The starting design is a 92-residue minibinder that lays its first helix against the C-terminal domain of the chromosomal replication initiator DnaA from Paracoccus yeei.

Target sequence: MIAEAFAQVSEETGIPVSSLLAYDRHIDVVAARDAAIRTAHASGATRQQIAQFMGRDWSSVNHAIRKGAQ

Starting binder: SNMSPEEEFAFRAQLTIIRFLYAVRMGLKKEKWTPEERAALKRRLLELKRRLLGKGYISRKEFEKMAKEGIREARKAKNKTLLKILEEVLGA

Computed backbone of the complex, before any changes:
Amino acid sequence: MIAEAFAQVSEETGIPVSSLLAYDRHIDVVAARDAAIRTAHASGATRQQIAQFMGRDWSSVNHAIRKGAQ
Amino acid sequence: SNMSPEEEFAFRAQLTIIRFLYAVRMGLKKEKWTPEERAALKRRLLELKRRLLGKGYISRKEFEKMAKEGIREARKAKNKTLLKILEEVLGA
């Protein structure tokens, strides 16, 4: 579910999953990470499950999800 | 998926744009180039250009802005190989 979402975005963008999970702030990586979070959430993962998977806080995951809902 | 057709289109556009930007940035980091590596990156960027414009993900004006930003970064980094590739992709 979550790992599959990150793998999908990685395959479609060319950005390695390791870069998606790192603290990489390049605009392309940030956009891809946000897309992977939203893909995982759309497939049924909770914000907390995604945060635990990524090693990030809940609020950053929630921000990515809300940004895509606009 | 649970996305509307409009949401799916925007999602696909976003991933395609990201792929283009990432390919440019990987080229920016590259210090040494073989002829094969140059040709492969040019082919990839041309394919992405065709997809971006052909699918209507971005306008030609928006594509040109994005490619010119990459040209500016290649020039700043003194990456002559990527500069030439991007100029050829922009003009193709």

All structures and binding changes here come from computer predictions, not measurements.

In the middle of the binder's helix, L15 packs against target E12 and T13, R19 against T13, and I18 against T13, D28, A31 and A32. Binder Y22 covers the target's G14–I15–P16 loop and D28. Polar contacts flank this patch. On one side, binder R12 forms a salt bridge with target E12, and binder Q14 hydrogen-bonds to target R38. On the other, binder R25 pairs with target D28 and hydrogen-bonds to H26.

Every mutation is made in the binder and judged against the parent sequence, the best design up to that point.

## Mutant 1: F11T and R19M

Together, F11T and R19M are predicted to make binding much worse. In the parent, F11 grazes target A35 and T39, while R19 rests on T13. The mutations remove an aromatic ring and a positive charge, and the mutant has no reliable placement on the target. Their effects cannot be separated here.

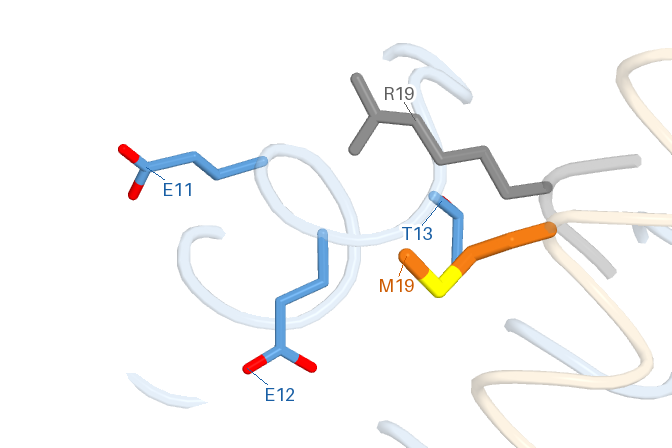
R19M near target E11, E12 and T13, with the old side chain in gray, the new one in orange and target residues in blue. Throughout, dashed lines are the polar contacts of just the one model drawn; the text goes by what most predictions agree on, which may be fewer bonds.

## Mutant 2: L15F

Following L15F, the binder is expected to hold the target far less tightly. The parent's leucine packs against target E12 and T13, but with phenylalanine no convincing complex emerges. Both are hydrophobic, so shape is the likely problem: a broad, rigid ring may not fit where leucine does.

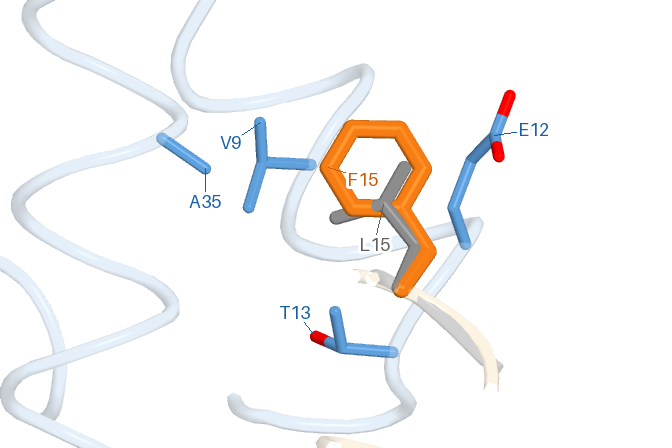
L15F beside target V9, E12, T13 and A35.

## Mutant 3: R12K and R25T

The binder bearing R12K and R25T sticks much worse than the parent in the model. Both salt bridges, to target E12 and D28, are altered, and the binder's position becomes uncertain. Lysine keeps the charge at position 12, whereas threonine gives up both charge and reach at 25. That makes R25T the more obvious suspect, though this pair cannot prove it.

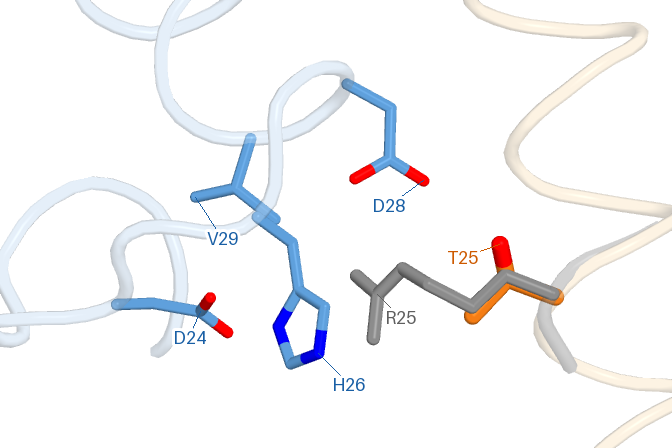
R25T laid onto the parent's pose, near target H26 and D28.

## Mutant 4: R12N, I18V and R19H

Carrying R12N, I18V and R19H, the design is predicted to be a far weaker binder. Asparagine cannot form a salt bridge with target E12, valine offers less surface to T13, D28, A31 and A32, and histidine puts a ring beside T13. Any of these could explain why no dependable binding mode remains.

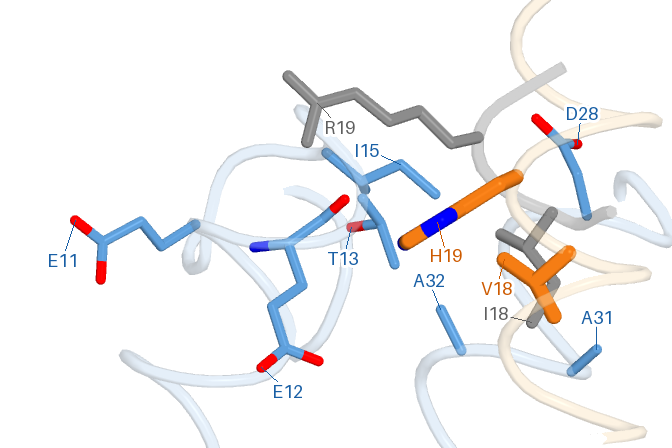
I18V and R19H with target E12, T13, D28, A31 and A32.

## Mutant 5: R25I

R25I alone sharply worsens predicted binding. The parent's arginine lies against target H26 and D28, hydrogen-bonding to the first and pairing with the charge of the second. Isoleucine can make neither polar interaction, and the binder no longer settles reliably on the target. R25 therefore appears to be an anchor.

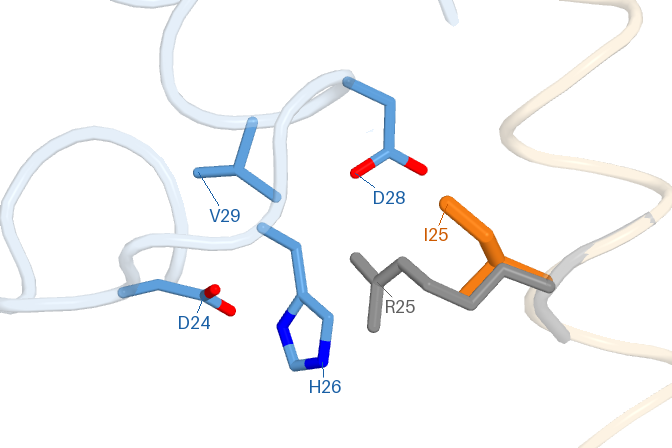
R25I superimposed on the parent's pose, beside target H26 and D28.

## Mutant 6: L15K

After L15K, the modelled grip on the target is much looser, and no clear docking arrangement survives. Lysine might seem a good partner for target E12, but leucine's contribution there and at T13 is packing. Taken with L15F, this suggests that the site needs a nonpolar side chain of about leucine's size and shape.

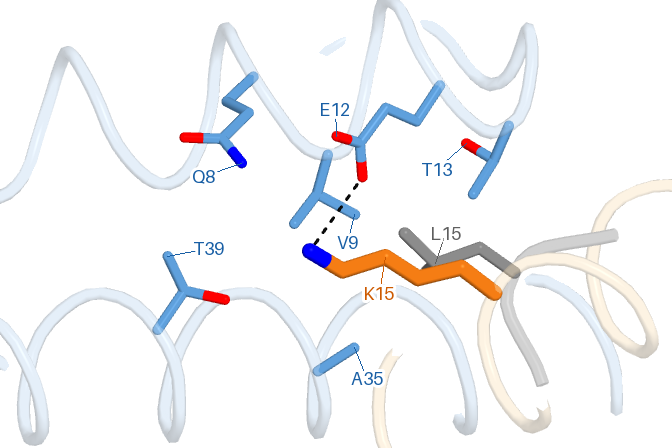
L15K among target V9, E12, T13 and A35.

## Mutant 7: I18H and Y22L

With I18H and Y22L, the binder is computed to adhere far worse than the parent. Histidine brings polar atoms to the spot where isoleucine meets target A31 and A32, while leucine has less reach than tyrosine across the G14–P16 loop. The complex becomes ill-defined, and either mutation could be responsible.

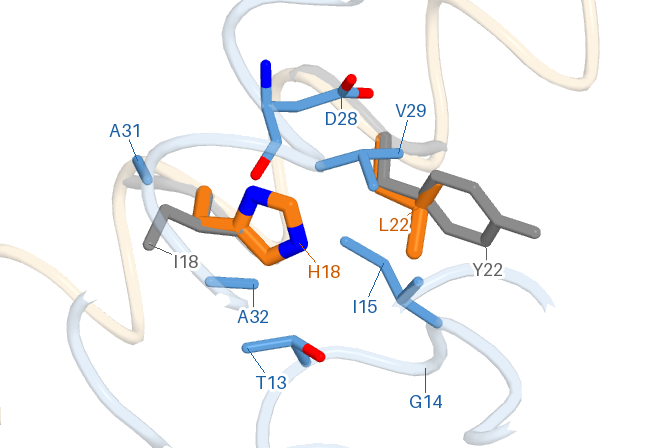
I18H and Y22L overlaid on the parent's pose, near target T13, G14, I15, D28 and A32.

## Mutant 8: R44Y, E69K and K84E

Carrying R44Y, E69K and K84E, the design is predicted to be a stronger binder. These positions lie in the binder's second, third and fourth helices, and none keeps in contact with the target before or after mutation. Binder R19 gains packing against target E12, but the contacts do not explain how distant changes help. All three are carried into the new parent sequence.

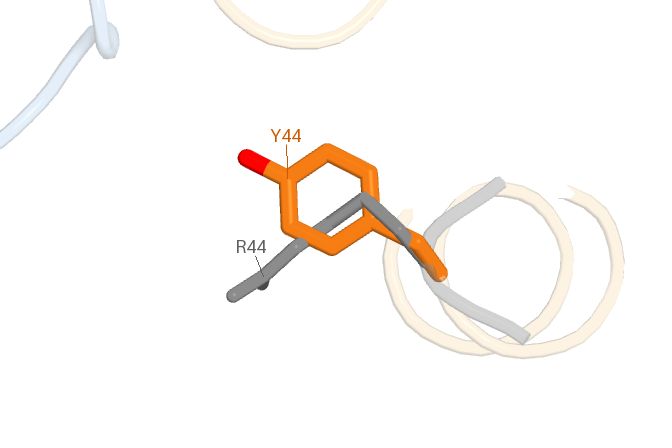
R44Y, with no target residue close enough to be drawn.

## Mutant 9: R12H and R25Q

R12H with R25Q makes predicted binding much worse than in the new parent. Histidine and glutamine can form hydrogen bonds, but they are shorter than arginine and largely or wholly uncharged. They probably cannot replace the salt bridges to target E12 and D28, and the binder's placement is left in doubt.

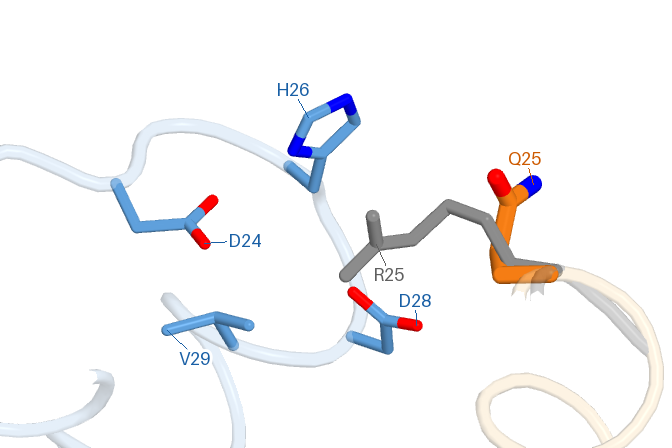
R25Q laid onto the parent's pose, facing target H26 and D28.

## Mutant 10: L21Q

Following L21Q, the binder is expected to bind about as tightly as the parent. Leucine and glutamine both only brush target D28, and binder R25 gains some packing against that residue. Position 21 sits at the rim of the interface, which may explain why it tolerates a polar side chain. The mutation is not kept.

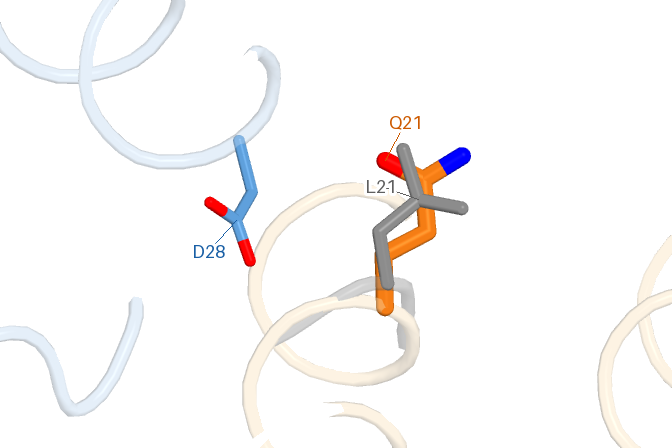
L21Q next to target D28.

## Mutant 11: R12S and R25E

The binder bearing R12S and R25E attaches far worse than the parent in the prediction, with no trustworthy orientation. Serine removes the positive charge that pairs with target E12. Glutamate puts a negative charge opposite target D28, probably turning attraction into repulsion.

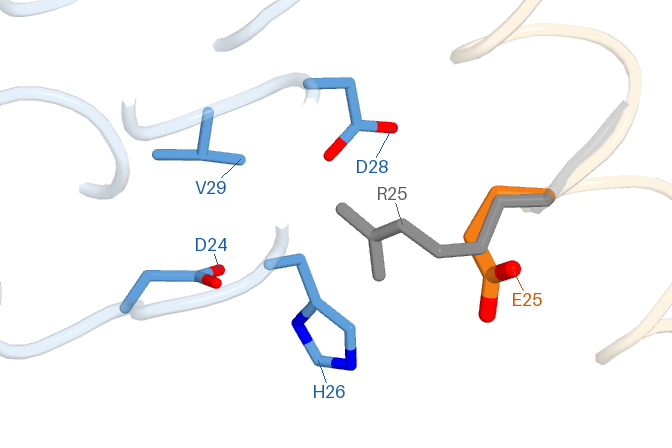
R25E superimposed on the parent's pose, near target H26 and D28.

## Mutant 12: R19A, L21H and Y22L

Carrying R19A, L21H and Y22L, the design is expected to be a much weaker binder, and it docks differently. The parent's R19 hydrogen-bonds to the backbone of target E11 and E12 and packs on E12 and T13, whereas A19 merely skims T39. Position 21 loses its light touch on target D28. Position 22 leaves the G14–P16 loop for target A5, Q8 and T39. With the whole binder shifted, these contacts cannot single out a cause.

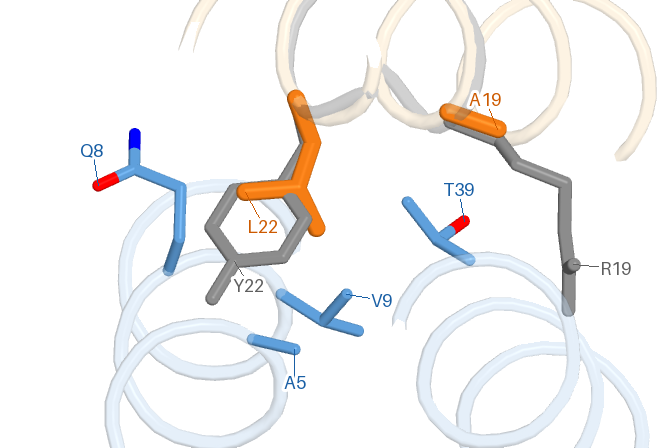
Y22L and R19A, with the parent binder laid onto the new pose, near target A5, Q8, V9 and T39.

## Mutant 13: R19A

On its own, R19A improves predicted binding. Alanine gives up arginine's backbone hydrogen bonds and its packing on target E12, yet still rests on T13, and binder Y22 gains contact with target V29. A small side chain may let the helix sit more comfortably. The previous mutant's loss thus points to L21H, Y22L or the combination. R19A joins the parent sequence.

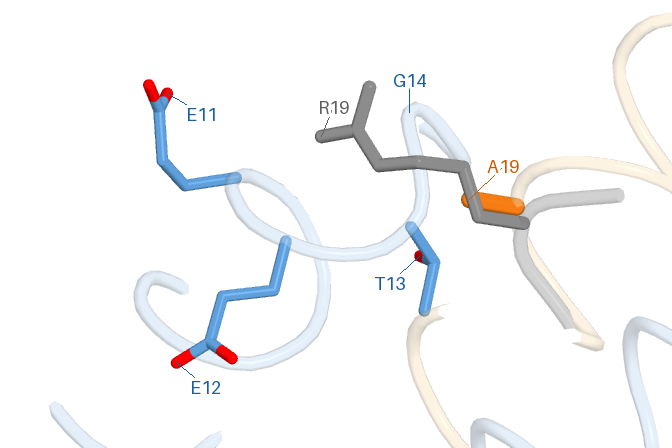
R19A beside target E11, E12, T13 and G14.

## Mutant 14: Q14E

After Q14E, modelled binding is about as tight as before. In the current parent, Q14 has only slight contact with target A31 and R38, while glutamate forms a salt bridge with R38. A new salt bridge need not bring a net gain, perhaps because both charges must shed water to pair. The parent stays unchanged.

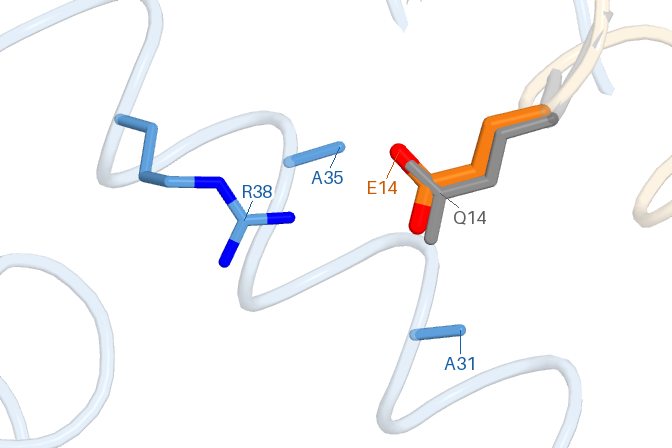
Q14E with target A31, A35 and R38.

## Mutant 15: Y22W and R25I

The binder bearing Y22W and R25I is predicted to stick much worse than the parent and finds no well-defined position. Tryptophan replaces the tyrosine spanning the target's G14–P16 loop, D28 and V29, while isoleucine removes the polar links to H26 and D28. R25I was already very damaging in an earlier parent, so this says little about tryptophan except that it offers no rescue.

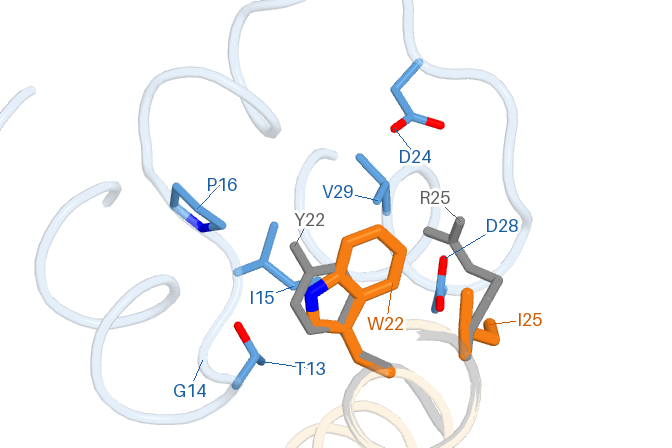
Y22W and R25I overlaid on the parent's pose, near target G14, I15, P16, D28 and V29.

## Mutant 16: F11L and Q14E

Carrying F11L and Q14E, the design is computed to be a stronger binder. F11 packs on target A35, whereas L11 just grazes A35 and T39, and E14 again pairs with target R38. Binder N2 gains a hydrogen bond to the backbone of target A42 and binder L15 reaches target V9, while binder Y22 loses target P16 and V29.

Since Q14E alone made little difference in this same parent, F11L appears to supply the gain, by itself or in concert with E14. The smaller residue may let this end of the helix settle closer. Both mutations enter the parent sequence.

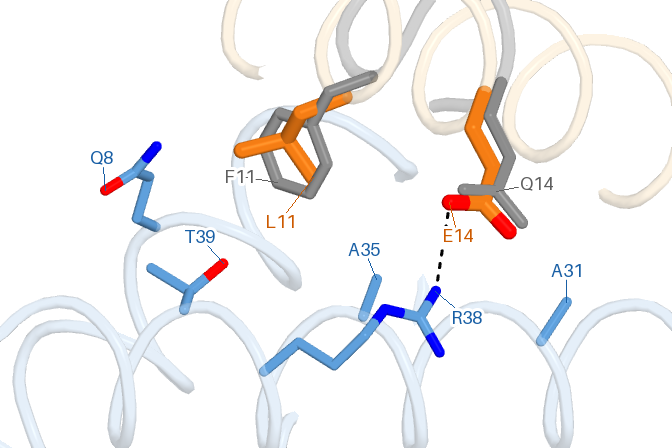
Q14E and F11L near target A31, A35, R38 and T39.

## Mutant 17: Y22M

Y22M makes predicted binding far worse. Tyrosine packs against target G14, I15 and D28, and with methionine the binder cannot be placed with any certainty. A flexible chain probably cannot replace the ring's broad, flat surface, though the lost hydroxyl could also matter.

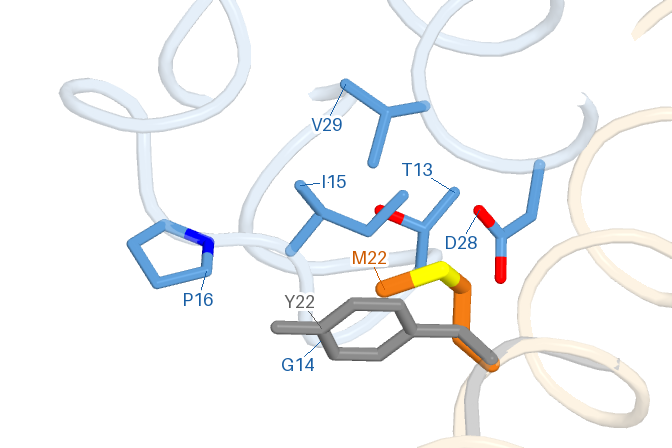
Y22M laid onto the parent's pose, beside target G14, I15, P16 and D28.

## The resulting design

Mutant 16 is the best overall, carrying F11L, Q14E, R19A, R44Y, E69K and K84E. It is predicted to bind far better than the starting design, through a confidently modelled interface.

Final binder: SNMSPEEEFALRAELTIIAFLYAVRMGLKKEKWTPEERAALKRYLLELKRRLLGKGYISRKEFEKMAKKGIREARKAKNKTLLEILEEVLGA

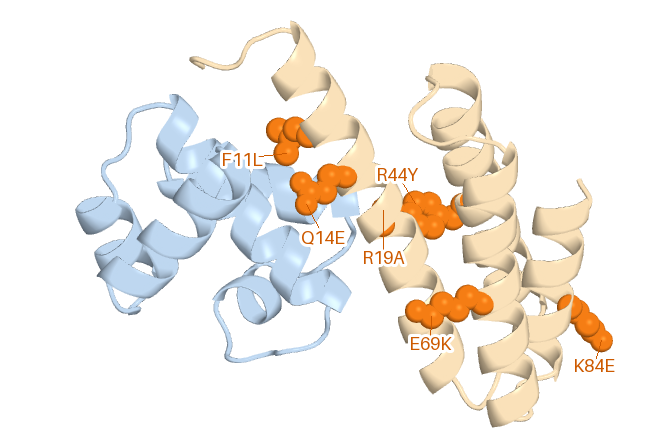
The final complex, with the target in pale blue, the binder in pale orange and side chains that differ from the start as orange spheres.

## What this target wants

The predictions favor a helix with a closely fitted, largely nonpolar center. Binder L15 packs against target V9, E12 and T13, I18 against T13, D28, A31 and A32, and Y22 against G14, I15 and D28. Single mutations support leucine at 15 and tyrosine at 22, while I18 was only changed alongside other residues. Alanine is preferred to arginine at 19, and leucine to phenylalanine at 11, at least with E14 present.

Around that center, the models favor complementary charges, most clearly binder R25 against target D28 and H26. Binder R12 pairs with target E12, though its value was never tested alone. Binder E14 pairs with target R38 but adds little by itself. At the edge, binder N2 and M3 meet target A42, and position 21 tolerates glutamine.

The changes to avoid, on these predictions, are a bulky ring or a positive charge at 15, a slimmer nonaromatic side chain at 22, and loss of the arginine at 25.